# Side-chain changes in a minibinder against a Streptomyces RICIN domain-containing protein

The starting design is a 90-residue minibinder that lays a β-sheet and an adjoining loop against a RICIN domain-containing protein from Streptomyces. All structures here are modelled, and every effect described rests on a computed assessment of the interface rather than a measurement.

Target sequence, possibly one domain of the protein: MSSTLTRLASGVAALTAAVTFPVVTASPAAAEDSVQLQTGPKKCLEIKDGSSEDNAPLQQNSCSGEDWQRFTFEKSASGYEIKTFAGKCLMLGGQGRREGSPIVQNPCDKPSFHKDFRLHAQGDLVAIALYGFFLQVKDYSTLNGAPVVLERPAIDGSVQIFKRVK

Starting binder: MEKIKVKSKVVYEGEKPAVAMAKLPDGQFILVWATLKDGKIVSVHADGVDPKNEKNLPKLKFQKLDGNNAEFLVKMDGKWKLVEVEIPLN

Predicted complex (target, then binder):
């Protein structure tokens, strides 16, 4: 009687294969140094739909306290990288055109200077720049879902100033 | 030395911080960060922003603060020019 027993059960050493589960939880931006970025109408910047996908866009939405509305600012050699909840970096989207281009998330390990932002800041307030242009909510919109784009400095630059909230 | 006078737009005014933006005749911008005490400007610093010169930030040097007027030396077309920025607080 016989060897039918436990051989398949002993193959359970393949439980080490449980290590193969992909963990989608990259280092979230909800770490202790993360902040919300609040706009003039008291809304928050977010990654659209809480997506962890590449090229997911940055937009304005009602502040919800969710992790995809939190960002970490990390010093780089020439500026700051802005990390998302998905462990990705904000960067210029589209075809690399500067004015009007959306801001999106992508893996931080891509060799790109499209993710090295300059911060002009005092206290909680920040203007976030790339190539001498500023992040702003498109068209001065106060609506949920309005995209964040890169725009020229403007004399009425109120939408180019964000408040960092812990 | 020629003094260029510009009026900024205050784009944020809180109890302590104020932020103003000024456009210069050559298309550069100055982002002025002011510190307030009792509704008065007590100190400033500024960042130059030039959308035409993506690789080089404009150089500027603080000169003096006189009430709501801040003076900076700003490099414009290869020359230092004295710029007075009015910061019209509410």
């Amino acid at each position: 009687m016989s060897s039918t027993l436990t051989r398949l059960a002993s193959g359970v050493a393949a439980l080490t294969a449980a290590v193969t589960f992909p963990v989608v939880t990259a280092s979230p931006a909800a770490a202790e140094d993360s902040v919300q970025l609040q706009t003039g109408p008291k809304k928050c910047l977010e990654i659209k739909d809480g997506s962890s996908e590449d090229n997911a866009p940055l937009q304005q939405n009602s502040c919800s306290g969710e992790d995809w509305q939190r960002f970490t600012f990390e010093k780089s050699a020439s500026g700051y990288e802005i990390k998302t909840f998905a462990g990705k970096c904000l960067m210029l989207g589209g075809q690399g055109r500067r004015e009007g281009s959306p801001i999106v998330q992508n893996p931080c390990d891509k060799p790109s200077f499209h993710k090295d932002f300059r911060l002009h800041a005092q206290g909680d307030l920040v203007a976030i720049a790339l190539y001498g242009f500023f992040l702003q909510v498109k068209d001065y919109s106060t609506l949920n879902g309005a995209p964040v784009v890169l725009e020229r400095p403007a004399i009425d630059g109120s939408v180019q100033i964000f408040k960092r909230v812990k | 030395m020629e003094k260029i006078k510009v009026k900024s737009k205050v784009v944020y005014e809180g109890e302590k911080p104020a932020v103003a933006m000024a456009k210069l005749p050559d298309g550069q911008f100055i982002l002025v960060w002011a510190t307030l005490k009792d509704g008065k400007i007590v100190s400033v610093h500024a960042d130059g922003v030039d959308p035409k010169n993506e690789k080089n930030l404009p150089k500027l040097k603080f000169q003096k603060l006189d009430g709501n007027n801040a003076e900076f030396l700003v490099k414009m077309d290869g020359k230092w020019k004295l710029v007075e920025v009015e910061i019209p607080l509410n």

The binder's Trp33 lies against target His120, Ala121, Gln122, Leu125 and Val126. Binder Met21, Phe29, Val49 and Pro51 together cover a largely nonpolar patch around target Phe133, Phe134 and Pro153, while binder Lys9 and Val11 meet the target loop around Asp156.

Substitutions always refer to the binder. Each mutant is compared with the parent sequence, meaning the best design up to that point.

## Val11Asn + Glu54Ile

Val11Asn + Glu54Ile is predicted to impair binding. In the parent, Val11 on strand 2 contacts target Asp156, Gly157, Ser158 and Ile161, and the loop residue Glu54 forms a salt bridge with target Arg98. The mutant cannot be placed reliably. Losing either the nonpolar contact or the charge could be responsible, and the parent stays.

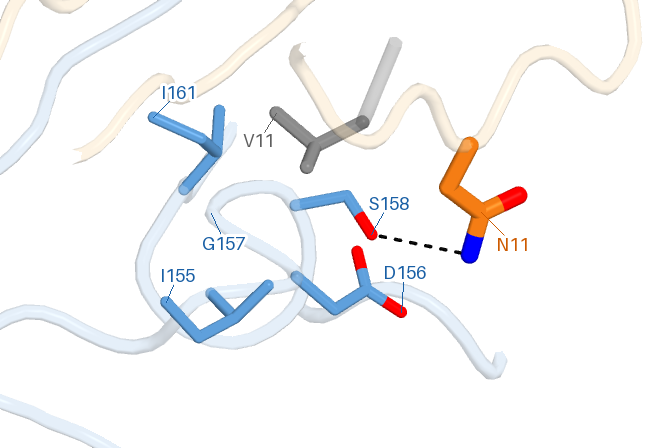
Val11Asn beside target Asp156, Gly157, Ser158 and Ile161, with the old side chain gray, the new one orange and target residues blue. Throughout, dashed lines are the polar contacts of just the one model drawn; the text counts only contacts that most of the models share.

## Val11Tyr + Trp33Asn

Val11Tyr + Trp33Asn ranks far worse and is dropped. Its binding mode is uncertain. Asparagine probably cannot replace the broad indole ring that strand 4 presents between target His120 and Val126, though the bulkier tyrosine may also interfere.

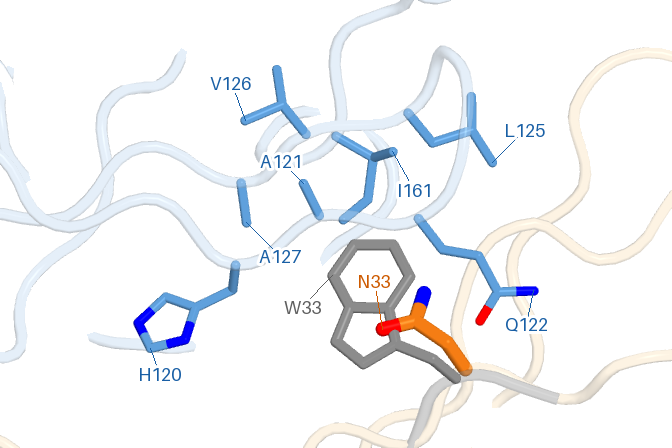
Trp33Asn, overlaid on the parent's pose, near target His120, Gln122 and Leu125.

## Val11Ile + Asp47Glu

Val11Ile + Asp47Glu leaves predicted affinity about unchanged. Isoleucine keeps most of valine's contacts but loses target Asp156, while the longer Glu47 on strand 5 adds a hydrogen bond to target His120. These conservative substitutions appear tolerated, but neither is kept.

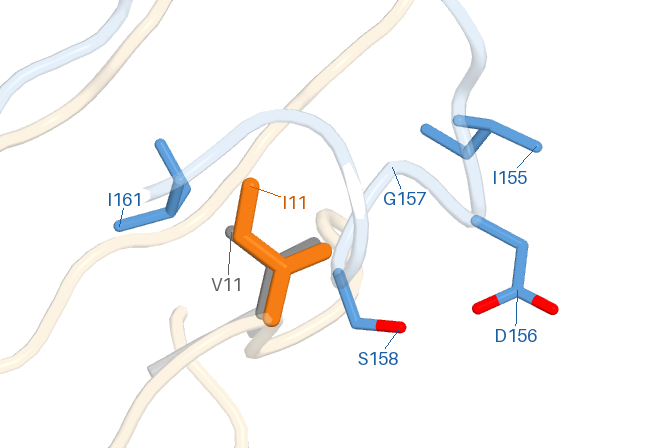
Val11Ile beside target Gly157, Ser158 and Ile161.

## Gly48Val + Leu57Pro

Gly48Val + Leu57Pro is favored by the calculation and becomes the parent. Position 48 on strand 5 makes no persistent target contact before or after, and proline only grazes target Arg118, where leucine rested. Elsewhere, binder Met21 reaches target Gly157 and binder His45 hydrogen-bonds to the backbone of target Ala121, while the Arg98 salt bridge disappears.

The gain may be indirect: valine suits a strand better than glycine does, and proline stiffens a loop.

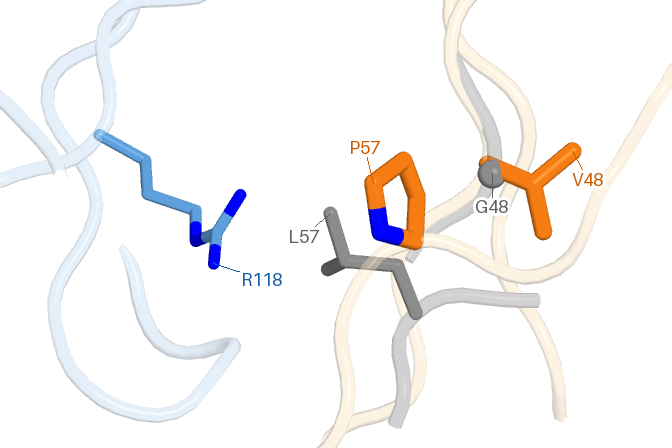
Leu57Pro and Gly48Val, shown with target Arg118.

## Lys9Met + Tyr12Thr + Leu31Met

Lys9Met + Tyr12Thr + Leu31Met is expected to be a much weaker binder and is discarded. In the parent, Lys9 lies along target Ile155 and Asp156, Tyr12 covers target Leu125, and Leu31 meets target Phe134. The mutant has no dependable placement, so the effects of losing a charge, a ring and a branched side chain cannot be separated.

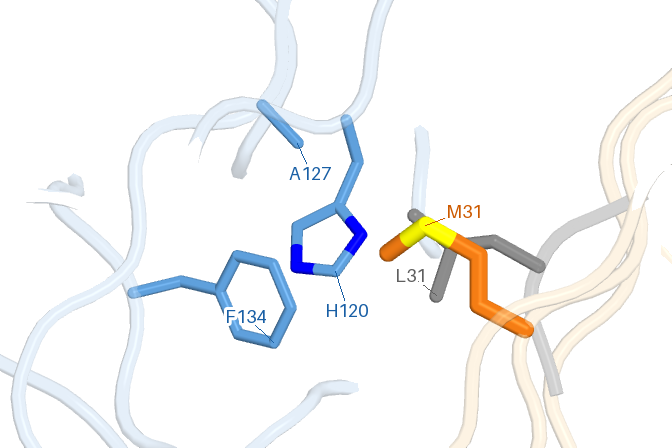
Leu31Met near target His120, Ala127 and Phe134.

## Pro17Arg + Asp47Ser + Val49Ala

Pro17Arg + Asp47Ser + Val49Ala is predicted to improve binding, and all three carry forward. Arg17 on strand 3 retains proline's contact with target Leu125 and adds a salt bridge to target Asp124. Ser47 preserves the hydrogen bond that aspartate makes to target His120 in this parent. Ala49 keeps target Phe134 but gives up His120 and Pro153.

The new charge pair is a plausible source of the gain, although smaller side chains on strand 5 may also ease the fit.

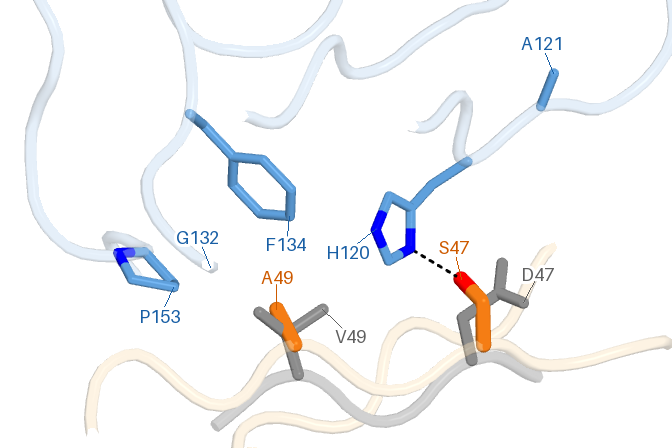
Val49Ala and Asp47Ser near target His120, Phe134 and Pro153.

## Val48His + Glu54Leu

Val48His + Glu54Leu is strongly disfavored by the calculation and is not retained. His48 gains a backbone hydrogen bond to target His120, and Leu54 extends glutamate's contact with target Tyr131 to Gly132. However, binder His45 loses its bond to target Ala121, and binder Pro51 leaves target Phe133. The local gains seem to come at the expense of the surrounding fit.

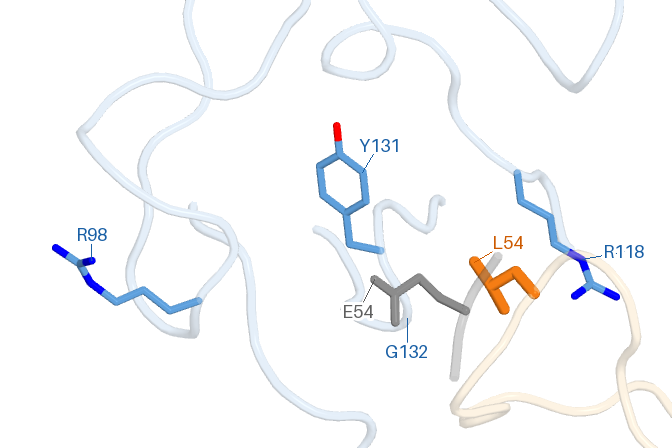
Glu54Leu with target Arg98, Arg118, Tyr131 and Gly132.

## Asp50Ser + Pro51Ile

Asp50Ser + Pro51Ile is expected to enhance affinity and supplies the next parent. Loop position 50 stays at the fringe of the interface. Where proline met target Phe133 and Pro153, Ile51 meets Gly132, Phe133 and Arg152, and binder Met21 gains contact with target Phe134. A branched hydrocarbon plausibly suits the aromatic ring and the arginine's nonpolar stem, though the serine may contribute too.

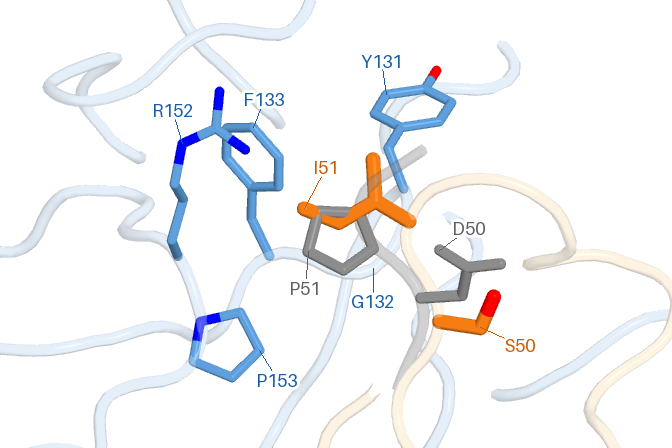
Pro51Ile and Asp50Ser beside target Gly132, Phe133 and Arg152.

## Trp33Leu + His45Thr

Trp33Leu + His45Thr is predicted to impair binding severely, so the parent stands. The model cannot settle on a docking arrangement. Leucine is hydrophobic but much smaller than tryptophan, and threonine probably cannot reproduce the bond from His45 on strand 5 to the backbone of target Ala121. Both substitutions remove side-chain bulk near target Gln122.

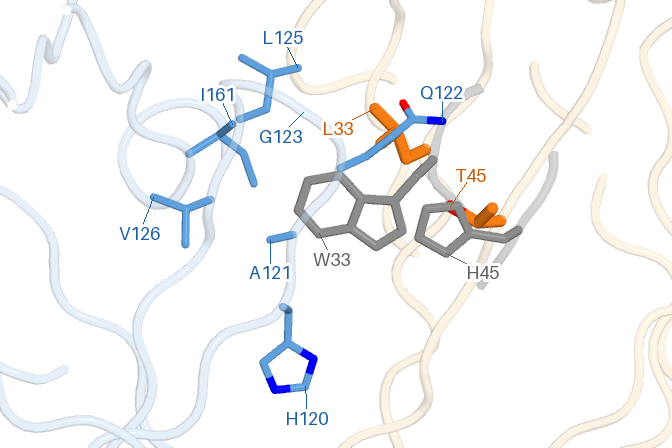
Trp33Leu and His45Thr, overlaid on the parent's pose, near target Ala121, Gln122 and Leu125.

## Ile30Leu + Glu54Asn

Ile30Leu + Glu54Asn ranks better and is adopted. Position 30 on strand 4 has no lasting target contact in either form. In this parent, Glu54 pairs with target Arg118 and hydrogen-bonds to the backbone of Gly132, whereas asparagine keeps only the contact with Tyr131. The contacts do not explain the gain, but they suggest that the salt bridge is dispensable.

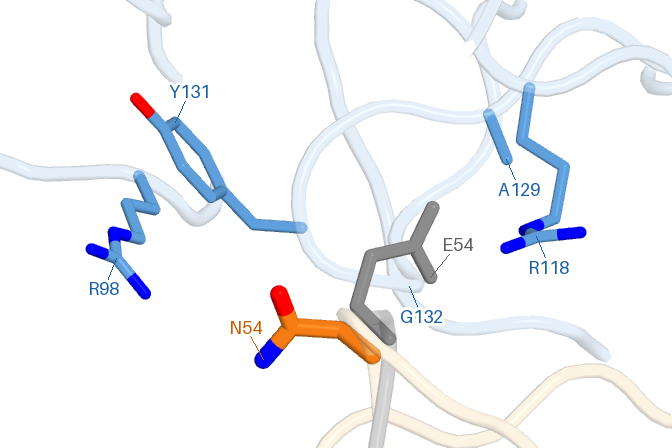
Glu54Asn with target Arg118, Tyr131 and Gly132.

## Tyr12Asp + Trp33Ser

Tyr12Asp + Trp33Ser is expected to reduce affinity sharply and is set aside. No trustworthy complex emerges. Both original rings contact target Leu125, and small polar replacements would likely leave that hydrophobic side chain uncovered.

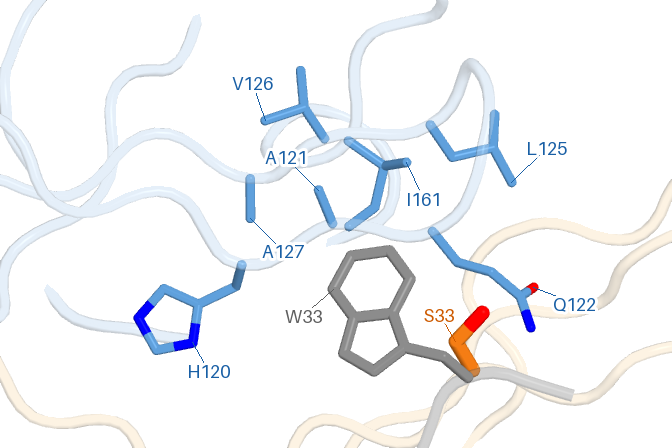
Trp33Ser, overlaid on the parent's pose, near target His120, Leu125 and Val126.

## Lys23Pro + Ala49Met

The calculation strongly disfavors Lys23Pro + Ala49Met, and neither is kept. Position 23 only brushes target Ile155 before and after. Met49 spreads beyond target Phe134 and Pro153, alanine's partners in this parent, to Ala129, Gly132 and Phe133. More contact need not mean a better fit: methionine may crowd the site, or proline, lacking a backbone NH, may disrupt strand 3.

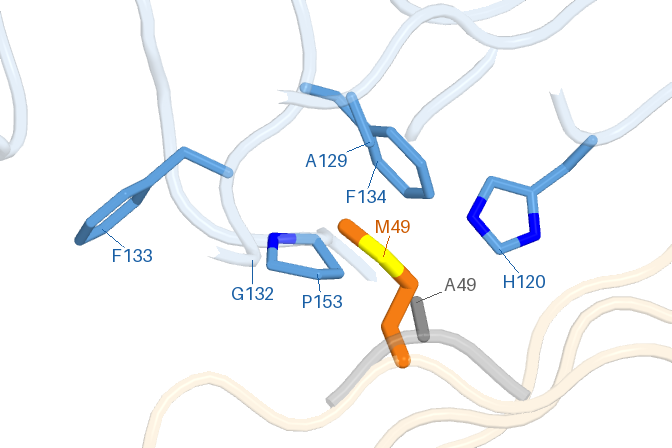
Ala49Met among target Ala129, Gly132, Phe133, Phe134 and Pro153.

## Ala34Gln + Thr35Leu

Ala34Gln + Thr35Leu ranks worse, leaving the parent in place. On strand 4, Gln34 remains as marginal to target Gln122 as alanine was, and Leu35 lacks the hydroxyl with which threonine can hydrogen-bond to that glutamine. Binder Arg17 picks up a bond to Gln122, but this apparently does not compensate, and contacts around target Asp156 also shift.

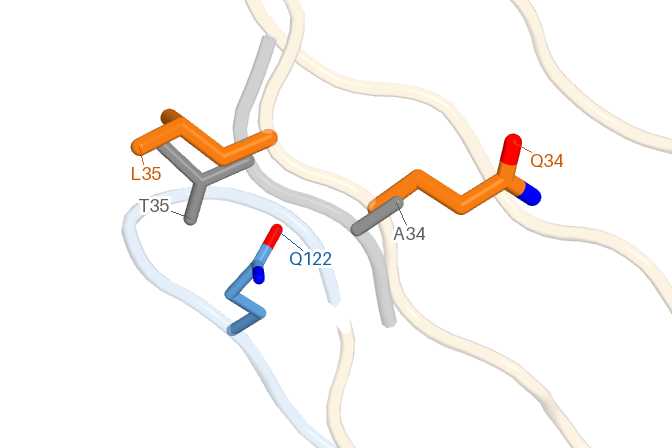
Thr35Leu and Ala34Gln beside target Gln122.

## Lys9Ser + His45Ser

Lys9Ser + His45Ser is expected to be a far weaker binder and goes no further. Ser9 gains a hydrogen bond to the backbone of target Ile155 but loses lysine's contact with Asp156. Ser45 loses the bond to target Ala121 and scarcely reaches Gln122, which also loses its bond to binder Thr35. Serine may simply be too short at one or both positions.

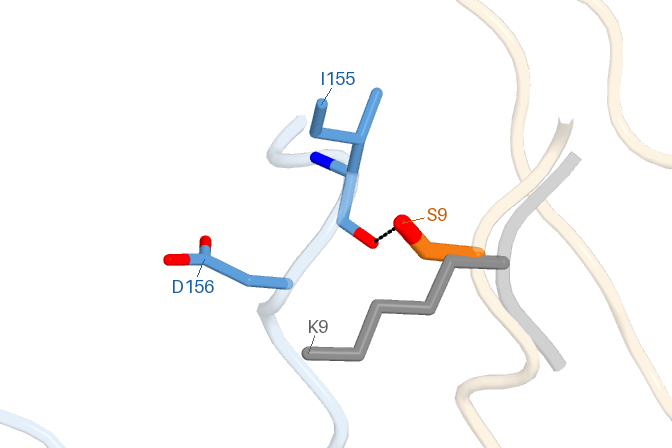
Lys9Ser beside target Ile155 and Asp156.

## Met21Ile + Ile51Asp

Met21Ile + Ile51Asp ranks much worse and is rejected. From strand 3, flexible Met21 spans target Phe134, Pro153, Ala154 and Gly157, whereas the shorter isoleucine meets only Ala154 and Ile155. Asp51 loses target Phe133 and merely skims Arg152, despite their opposite charges. Both changes probably weaken coverage of the nonpolar patch.

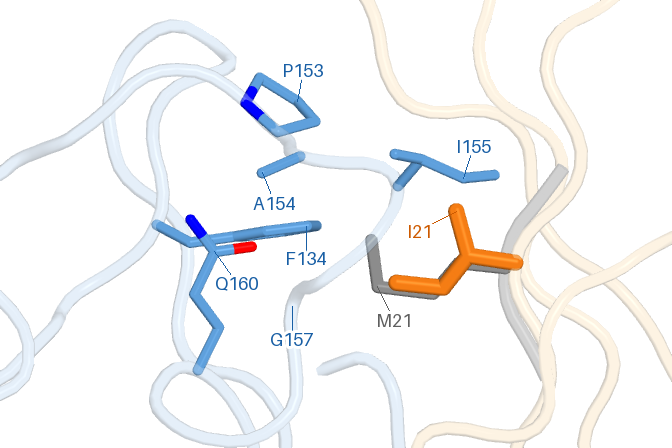
Met21Ile near target Phe134, Pro153, Ala154 and Ile155.

## Lys23Trp + Ile51Ser

Lys23Trp + Ile51Ser is predicted to impair binding greatly, and the parent is retained. Trp23 reaches target Pro153, which lysine did not, but Ser51 abandons target Phe133 and Arg152, and binder Asn54 loses target Tyr131. Together with the aspartate mutant, this suggests a preference for a hydrophobic residue at 51, although neither substitution is tested alone.

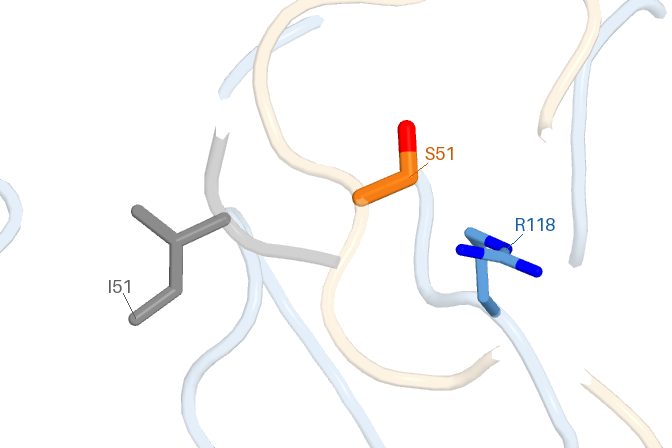
Ile51Ser with target Arg118, the parent binder overlaid on the mutant's pose.

## What this target wants from a binder

The best design is the mutant that introduces Ile30Leu + Glu54Asn. Overall it carries Pro17Arg + Ile30Leu + Asp47Ser + Gly48Val + Val49Ala + Asp50Ser + Pro51Ile + Glu54Asn + Leu57Pro. It ranks far better than the starting design, and its interface is predicted with confidence.

Final binder: MEKIKVKSKVVYEGEKRAVAMAKLPDGQFLLVWATLKDGKIVSVHASVASIKNNKNPPKLKFQKLDGNNAEFLVKMDGKWKLVEVEIPLN

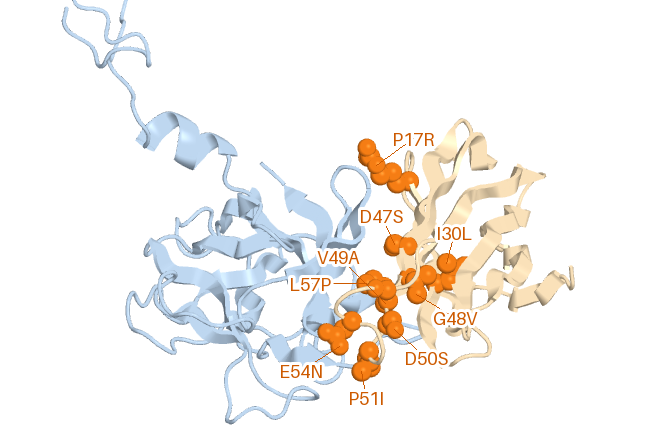
The final complex, with the target pale blue, the binder pale orange and side chains that differ from the start as orange spheres.

Because every mutant combines substitutions, preferences at single positions are inferences. The predictions favor aromatic cover for target Leu125 and its neighbors, from binder Trp33 and Tyr12. At the patch around target Phe133, Phe134 and Pro153, they favor nonpolar side chains of fitting size: long Met21, small Ala49 and branched Ile51, alongside Phe29 and Leu31. Near target Asp156, they favor keeping binder Lys9, with valine or isoleucine at 11.

The favored polar contacts are binder Arg17 to target Asp124, Thr35 to Gln122, His45 to the Ala121 backbone and Ser47 to His120. Position 54 fares best as a neutral polar residue.

The calculations argue against shrinking binder Trp33 or His45, making position 51 polar, placing a large hydrocarbon at 54, or adding bulk at 49 merely to gain contact.